# Tuning a nanobody against a VOC domain-containing protein

The target is a VOC domain-containing protein from a Paracoccaceae bacterium.

Target sequence: MIPNLAFKFSYTMVHLFHRKKGGIWFMMDSVHHGEPGLDQKMEKLKRNAIQLGEANLATLLVLPKNEISCSNIVIGQISGKLTPKRARQYLDQISNESTKDSSHDWFFEDGMVHFAVIPSETMEKAIEFSEKYGFKPSLTVGIPQSKKYDRVAIFKVHSSNNINVSELKRSPSEFEMEAVKLPKSASRDSQIIY

Starting nanobody, numbered sequentially like the target: QVQLQESGGGLVQAGGSLRLSCAASGRTSNIAFMGWFRQAPGKEREFVAAITILLGIKNYADSVKGRFTISRDNAKNTVYLQMNSLKPEDTAVYYCAADVVRSSGTLERYWGQGTQVTVSS

Predicted complex (target, then binder):
Amino acid sequence: MIPNLAFKFSYTMVHLFHRKKGGIWFMMDSVHHGEPGLDQKMEKLKRNAIQLGEANLATLLVLPKNEISCSNIVIGQISGKLTPKRARQYLDQISNESTKDSSHDWFFEDGMVHFAVIPSETMEKAIEFSEKYGFKPSLTVGIPQSKKYDRVAIFKVHSSNNINVSELKRSPSEFEMEAVKLPKSASRDSQIIY
Amino acid sequence: QVQLQESGGGLVQAGGSLRLSCAASGRTSNIAFMGWFRQAPGKEREFVAAITILLGIKNYADSVKGRFTISRDNAKNTVYLQMNSLKPEDTAVYYCAADVVRSSGTLERYWGQGTQVTVSS
Repeated sequence: MIPNLAFKFSYTMVHLFHRKKGGIWFMMDSVHHGEPGLDQKMEKLKRNAIQLGEANLATLLVLPKNEISCSNIVIGQISGKLTPKRARQYLDQISNESTKDSSHDWFFEDGMVHFAVIPSETMEKAIEFSEKYGFKPSLTVGIPQSKKYDRVAIFKVHSSNNINVSELKRSPSEFEMEAVKLPKSASRDSQIIY
Repeated sequence: QVQLQESGGGLVQAGGSLRLSCAASGRTSNIAFMGWFRQAPGKEREFVAAITILLGIKNYADSVKGRFTISRDNAKNTVYLQMNSLKPEDTAVYYCAADVVRSSGTLERYWGQGTQVTVSS
């Protein structure tokens, strides 16, 4: 089951969302990493989540779309099922580098293997942030902005939750997250000036 | 206030490597990202690389992609710039920068004093 709490990560912001089961996602708040009083704000958000009925604090992590690299390779028709090991070998071919520092998801369709890849550090740091404040990551995903990968990528299923990956809807529409009200501390990565 | 101290600059032959370090001190808990800029004689200061503290997301100027790597020591408020395959055009004073989140939610940039990198032919 997809959690009813979500952290949507950007470069320096985390956007916190809640939904009723089967409902639309609503923004609870946004936090800027480094903002003064962050620890107190996150503790309040945890209490609010518990009051909304999310006492287990199971949380969906949505990684930044700009960190997702997508690719594909034509392999033609195959006899039998494409295995995770074989898919990994194809990813290694097209990347020309070790994949030990990256996390990926893939699917096979119409003679083509499709990949979504993210640096493992990006995922690990999102998990660290969430766990630091007492939230329990259950599913870590990305929503690629690429025609090469037209569905949700699942980068990690956390073993503490009984999620059946084969039954998960992979439509991006299941992960549409919109603010119903403007958050009190709305800020954007547009403040980063290079 | 945040204070930044660069080290690791020097003279190196073309094709060589250097590693710059930048240690942050002071009110470091409010740093959102750190990075490197450089300024060659007669030119404006230009962006080189940055890393965000939240997710470790790295950005590079096109001129250094594939040759330079930014990294951070999780425990020490220190960022590094590994510079490989150096070219004479990389000659510049390299400045560390840190962007600090103010109570207003806006960013304020702090600069180090700079370290000279000279790449000879």

Every structure and every binding outcome below is a model's reasoned estimate, not a laboratory measurement.

## S29L, F33M and T52R

The first mutant carries three swaps. In CDR1, Ser29 sits loosely near target Gly34, and Phe33 packs against target Ile192. In CDR2, Thr52 hydrogen-bonds to the backbone of target Tyr11 and packs on Tyr11 and Thr12.

With S29L, F33M and T52R, predicted binding comes out weaker than for the working design, so all three are dropped. Leu29 packs on His32 and Arg52 forms a salt bridge with Glu67, but Met33 finds no lasting partner. The pose shifts, and binder Asn30 loses its hydrogen bond to Gly34. The new charge pair probably doesn't repay these losses.

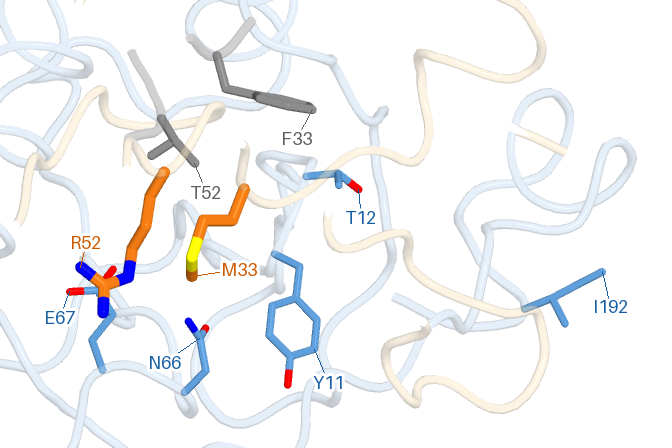
T52R and F33M near target Tyr11, Thr12, Asn66, Glu67 and Ile192, with old side chains gray, new ones orange and target residues blue. The close-ups each come from a single predicted structure, whose polar contacts are dashed; the discussion ignores those that don't recur across predictions.

## N30G and I57A

Asn30, in CDR1, hydrogen-bonds to the backbone of target Gly34. Ile57, in CDR2, packs on target Tyr11 and Glu67. This mutant trims both.

Once N30G and I57A are introduced, the modelled interaction between binder and target weakens, and the working design stays as it was. Gly30 merely sits near Gly34, Ala57 keeps Tyr11 but not Glu67, and binder Leu54 loses Phe9. The likely reason is size: glycine has no side chain to offer a hydrogen bond, and alanine covers less surface than isoleucine.

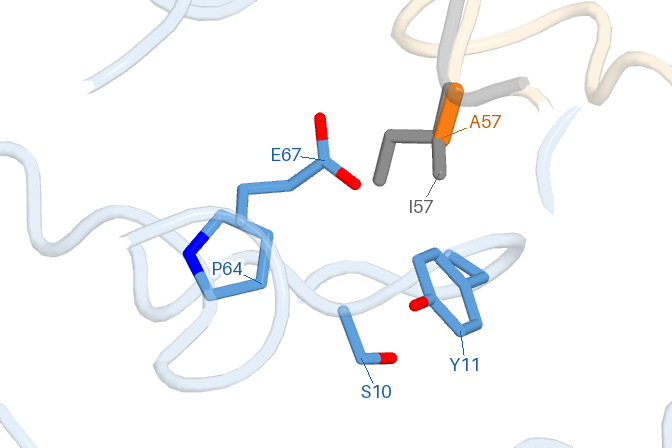
I57A beside target Ser10, Tyr11, Pro64 and Glu67.

## F33K, V101N and R109F

Phe33 returns, still packed on target Ile192. The other two swaps are in CDR3, where Val101 packs on target His32, Gly34 and Glu35, and Arg109 hydrogen-bonds to the backbone of target Ile193.

With F33K, V101N and R109F applied, binding to the target is presumably much reduced, and none is kept. The model finds no placement it trusts, so the new contacts can't be read. One plausible factor is that lysine and asparagine put polar groups where hydrophobic side chains had packed.

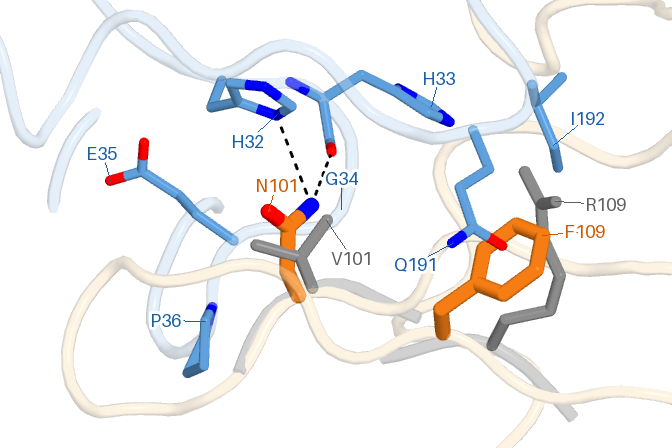
V101N and R109F near target His32, His33, Gly34, Glu35, Pro36, Gln191 and Ile192.

## I57K, L107M and R109F

Ile57 packs on target Tyr11 and Glu67, Leu107 in CDR3 lies close to target His32, and Arg109 holds the backbone of Ile193. A lysine at 57 would bring a positive charge towards acidic Glu67.

With I57K, L107M and R109F, predicted binding comes out far weaker than for the working design, which is unchanged. Again no reliable placement emerges, so the contacts can't say which swap does the harm. R109F does remove a charged, hydrogen-bonding side chain, which may contribute.

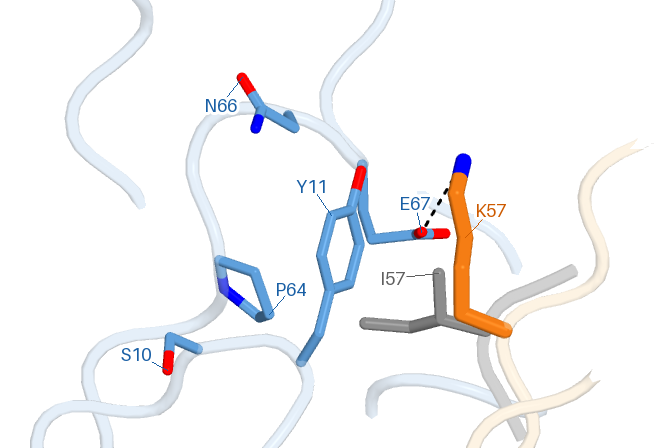
I57K near target Ser10, Tyr11, Pro64, Asn66 and Glu67.

## F33Y and R109N

Phe33 packs on target Ile192, and Arg109 hydrogen-bonds to the backbone of Ile193. Tyrosine keeps the aromatic ring and adds a hydroxyl; asparagine stays polar but is shorter and uncharged.

Once F33Y and R109N are introduced, the modelled interaction weakens sharply, and both are discarded. Tyr33 only grazes Thr12, Asn109 makes no lasting contact, and binder Leu54 loses Phe9 and Met13. Asparagine is probably too short to replace arginine here, though the pair can't be separated.

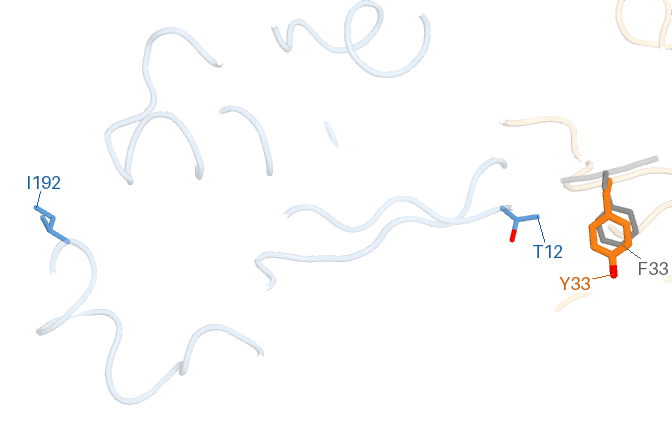
F33Y near target Thr12 and Ile192.

## G56W

This mutant has a single swap. Gly56, in CDR2, lies near target Glu121 and Lys125 but has no side chain to engage them.

With G56W applied, binding to the target is presumably enhanced, and Trp56 joins the working design. It packs on both Glu121 and Lys125. Nearby, binder Lys58 gains a salt bridge with Glu121, and binder Arg72 no longer sits close to like-charged Lys125. The broad aromatic side chain likely supplies surface that glycine lacks.

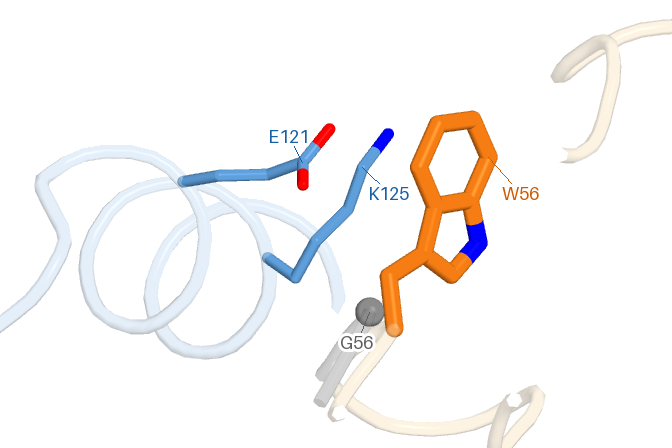
G56W over target Glu121 and Lys125.

## W56G, R102G and T106S

Trp56 packs on target Glu121 and Lys125. In CDR3, Arg102 lies near target Pro36, and Thr106 has no steady contact. This mutant returns 56 to glycine and changes the other two.

With W56G, R102G and T106S, predicted binding comes out weaker than for the working design, so Trp56 stays and the other swaps are dropped. Gly56 no longer packs, and the salt bridge between Lys58 and Glu121 disappears. Gly102 remains near Pro36, and Ser106 merely approaches Arg188. The lost tryptophan surface is the likeliest cause, in line with G56W alone.

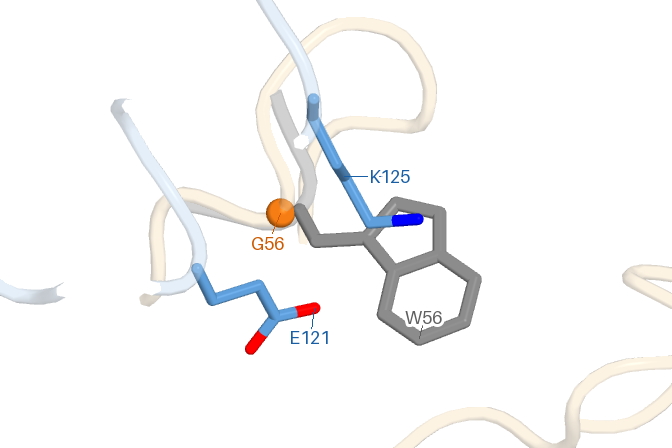
W56G beside target Glu121 and Lys125.

## F33V, I53S and T106S

Phe33 packs on target Ile192, Ile53 in CDR2 packs on target His33, and Thr106 touches nothing steadily. All three become smaller.

Once F33V, I53S and T106S are introduced, the modelled interaction strengthens, and all three are carried forward. Val33 still packs on Ile192, Ser53 rests lightly by His33, and Ser106 comes near Ser185. These contacts don't explain the gain, and the swaps can't be ranked. Valine may suit Ile192 because it is smaller yet still hydrophobic.

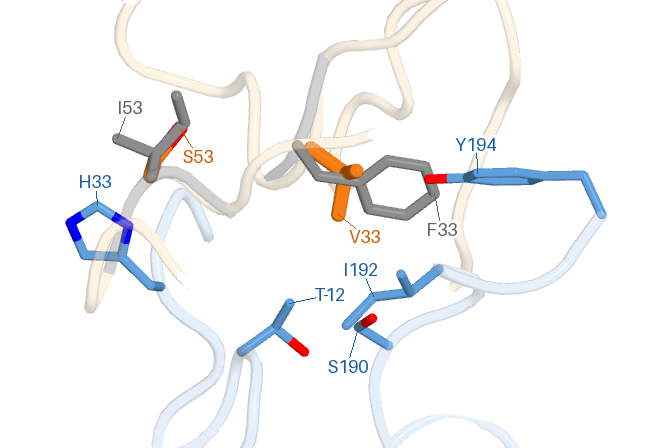
F33V and I53S near target Thr12, His33, Ser190, Ile192 and Tyr194.

## D99Y

Asp99, in CDR3, lies near target Gln191 without packing on it. Tyrosine replaces its negative charge with a large aromatic side chain.

With D99Y applied, binding to the target is presumably maintained at about the same level, and the swap is not adopted. Tyr99 packs on Ile192, and binder Asn59 now packs on Tyr194. The added contacts bring no clear predicted benefit, a reminder that more touching isn't always tighter binding.

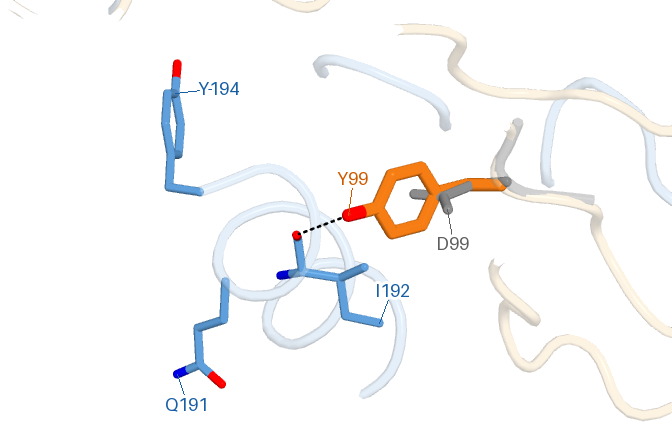
D99Y near target Gln191, Ile192 and Tyr194.

## I57F, G105D and L107E

Ile57 packs on target Tyr11 and Glu67. In CDR3, Gly105 lies near target His32 and Ser185, while Leu107 now packs on target Gln191. The mutant adds one aromatic ring and two negative charges.

With I57F, G105D and L107E, predicted binding comes out far weaker than for the working design, and nothing is kept. Phe57 packs on Tyr11, Asn66 and Glu67, but Asp105 has no steady contact and Glu107 only nears His32. The pose shifts: binder Asn30 gains Pro36, while Leu54 loses Thr12, Met13 and Val14. Phenylalanine's extra bulk may contribute, but the acids can't be excluded.

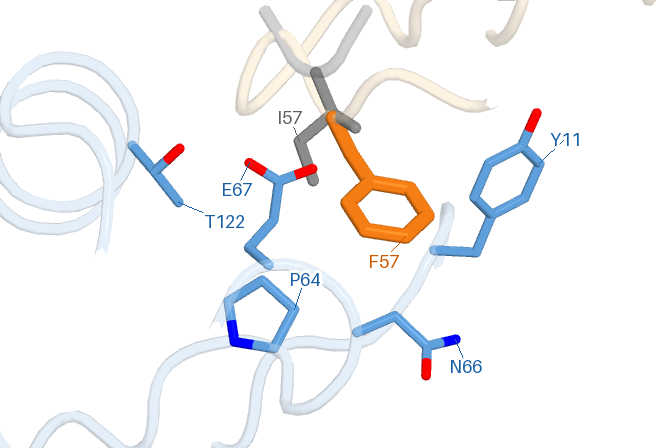
I57F near target Tyr11, Pro64, Asn66, Glu67 and Thr122.

## L55F, L107T and R109M

Leu55, in CDR2, packs on target Phe9, Pro64, Thr122, Lys125 and Ala126. Leu107 packs on target Gln191, and Arg109 hydrogen-bonds to that residue's backbone.

Once L55F, L107T and R109M are introduced, the modelled interaction weakens greatly, and all three are set aside. The model commits to no placement, so individual effects stay hidden. Methionine is long but uncharged and can't replace arginine's hydrogen bond, which may be part of the cost.

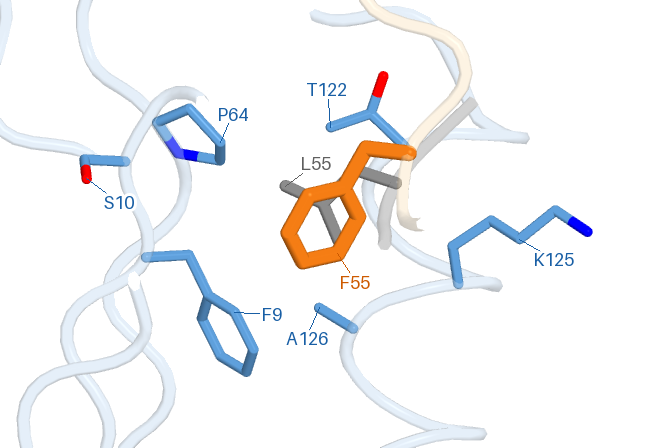
L55F among target Phe9, Ser10, Pro64, Thr122, Lys125 and Ala126.

## A32S and L107T

Ala32, in CDR1, packs on target Thr12, and Leu107 packs on target Gln191. Both swaps introduce a hydroxyl; L107T now appears with a different partner.

With A32S and L107T applied, binding to the target is presumably enhanced, and both enter the working design. Ser32 sits lightly among Thr12, His32 and His33, Thr107 nears His32, and binder Ser53 gains a hydrogen bond to His33. Small polar side chains probably suit this histidine-lined area, though the two swaps share the credit.

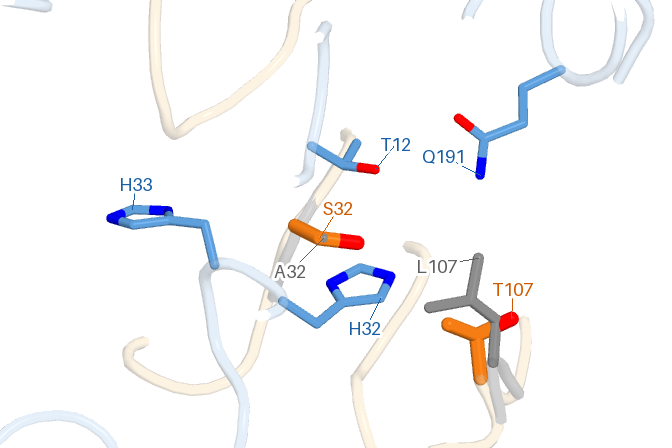
A32S and L107T near target Thr12, His32, His33 and Gln191.

## V33M and I57L

Val33 now lies close to target Thr12, while Ile57 still packs on target Tyr11 and Glu67. Both replacements remain hydrophobic.

With V33M and I57L, predicted binding comes out weaker than for the working design, so valine and isoleucine stay. Met33 packs on Tyr11, and Leu57 reaches Thr122 as well as its former partners, yet binder Ser53 loses its hydrogen bond to His33. That polar loss may outweigh the added packing.

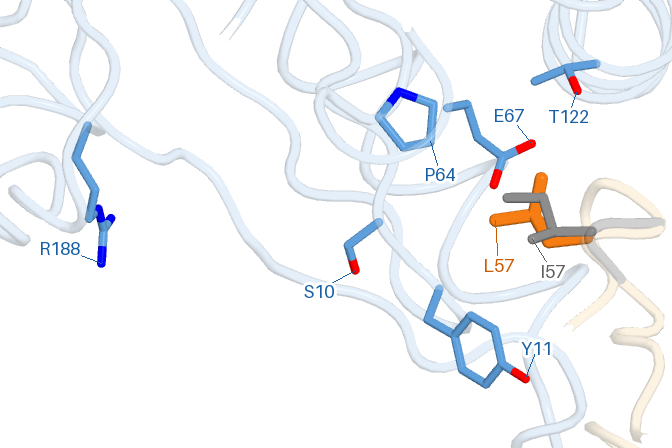
I57L near target Ser10, Tyr11, Pro64, Glu67, Thr122 and Arg188.

## W56G and R109D

Trp56 packs on target Glu121 and Lys125, and Arg109 now packs on target Tyr194. One swap removes a side chain; the other reverses a charge.

Once W56G and R109D are introduced, the modelled interaction weakens severely, and neither is kept. Gly56 no longer packs, Asp109 has no steady contact, and two bonds vanish: Lys58 to Glu121 and Ser53 to His33. Aspartate is shorter than arginine and oppositely charged, so it is probably a poor substitute.

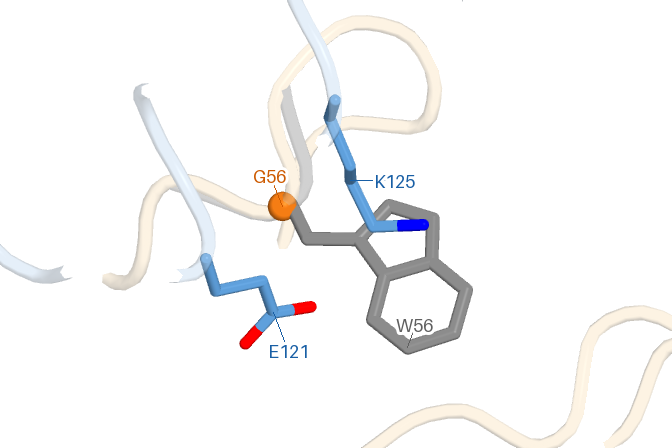
W56G beside target Glu121 and Lys125.

## S32L, I57L and R109D

Ser32 sits lightly by target Thr12, His32 and His33, Ile57 packs on target Tyr11 and Glu67, and Arg109 packs on target Tyr194.

With S32L, I57L and R109D applied, binding to the target is presumably much reduced, and the working design stands. Leu32 packs on Thr12 and His32, Leu57 adds Thr122, and binder Asn59 hydrogen-bonds to Tyr11. Against that, Asp109 has no steady contact and Ser53 loses His33. The extra hydrophobic packing evidently doesn't compensate in the model.

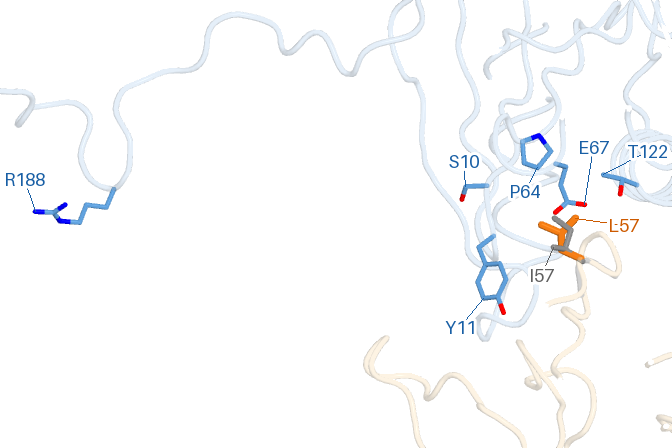
I57L near target Ser10, Tyr11, Pro64, Glu67, Thr122 and Arg188.

## A50D and I57V

Ala50, in CDR2, has no steady target contact, and Ile57 packs on target Tyr11 and Glu67. Valine is only slightly smaller than isoleucine, while aspartate adds a charge.

With A50D and I57V, predicted binding comes out weaker than for the working design, and both are dropped. Asp50 hydrogen-bonds to Tyr11 and Val57 keeps both partners, but Ser53 loses His33. One hydrogen bond replaces another, so the contacts don't fully explain the decline.

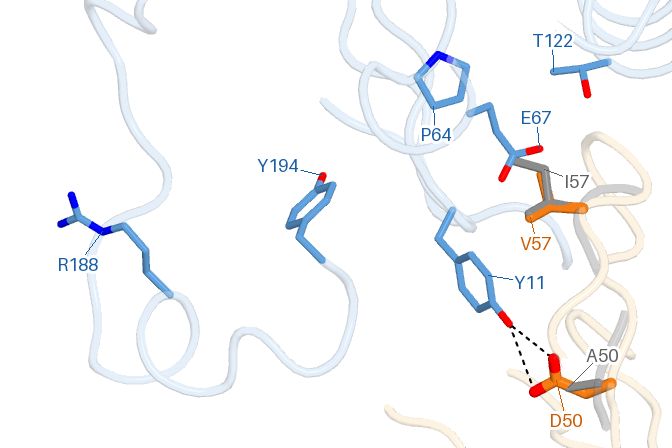
I57V and A50D near target Tyr11, Pro64, Glu67, Thr122, Arg188 and Tyr194.

## L54F, T107A and R109Q

Leu54, in CDR2, packs on target Phe9, Thr12, Val14, His33 and Phe129. Thr107 lies near target His32, and Arg109 packs on target Tyr194.

Once L54F, T107A and R109Q are introduced, the modelled interaction weakens greatly, and none is retained. Phe54 keeps its partners except Thr12, Ala107 nears Asp189, and Gln109 only approaches Ile192. Binder Asp99 packs on Ile192 and hydrogen-bonds to its backbone, but Ser53 loses His33. Glutamine, shorter and uncharged, probably can't replace arginine's packing.

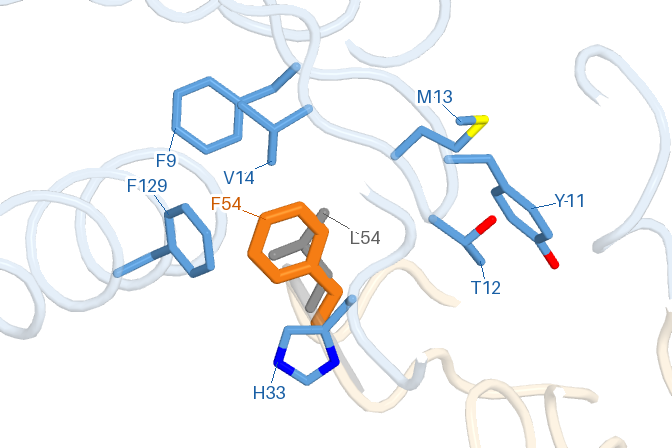
L54F among target Phe9, Tyr11, Thr12, Met13, Val14, His33 and Phe129.

## R102S

Arg102, in CDR3, lies near target Pro36 without packing on it. This lone swap removes its length and charge.

With R102S applied, binding to the target is presumably maintained at about the same level, and arginine stays. Ser102 also lies only near Pro36. A side chain that engages so little probably has little to lose.

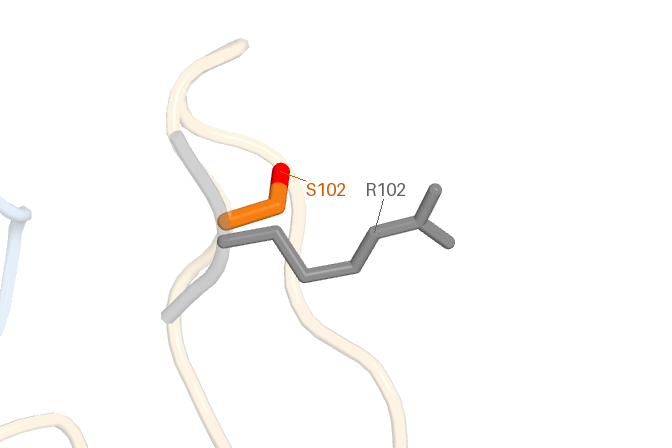
R102S, with no target residue close enough to be drawn.

## The final design

The overall best is the mutant that added A32S and L107T. It also carries F33V, I53S, G56W and T106S, and its predicted binding is far stronger than the start's.

Final sequence: QVQLQESGGGLVQAGGSLRLSCAASGRTSNISVMGWFRQAPGKEREFVAAITSLLWIKNYADSVKGRFTISRDNAKNTVYLQMNSLKPEDTAVYYCAADVVRSSGSTERYWGQGTQVTVSS

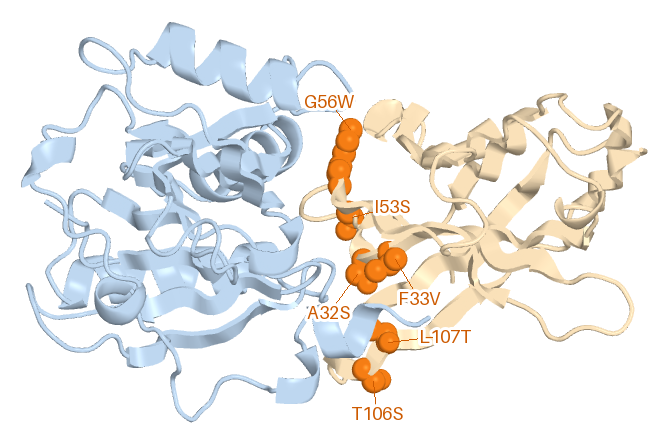
The whole final complex, with the target pale blue, the binder pale orange and the changed side chains as orange spheres.

## What this target wants from a binder

The predictions favor a CDR2 that does most of the gripping. Position 56 gives the clearest lesson: tryptophan packs on target Glu121 and Lys125, and G56W helps on its own. Position 57 favors isoleucine against Tyr11 and Glu67; alanine, lysine, phenylalanine, leucine and valine all appear in weaker mutants, though always with companions. Leucines at 54 and 55 fill a largely hydrophobic area, and phenylalanine at either place appears only in much weaker combinations.

Arginine at 109 looks worth keeping. Phenylalanine, asparagine, methionine, aspartate and glutamine there all accompany large predicted losses, but never alone. Position 33 seems to favor a modest hydrophobic side chain such as valine, while small polar residues at 32 and 53 suit the area around target His32 and His33. Those gains came in groups, so each share is uncertain. Threonine at 107 is similarly unresolved, having appeared in both a stronger and a much weaker mutant.

Asn30, Thr52 and Val101 also hold useful contacts and are best left alone without a clear reason to change them. Positions 99 and 102 appear tolerant. Above all, the predictions advise against trading established contacts for extra bulk or a new charge: several mutants gain a contact and still bind less well in the model.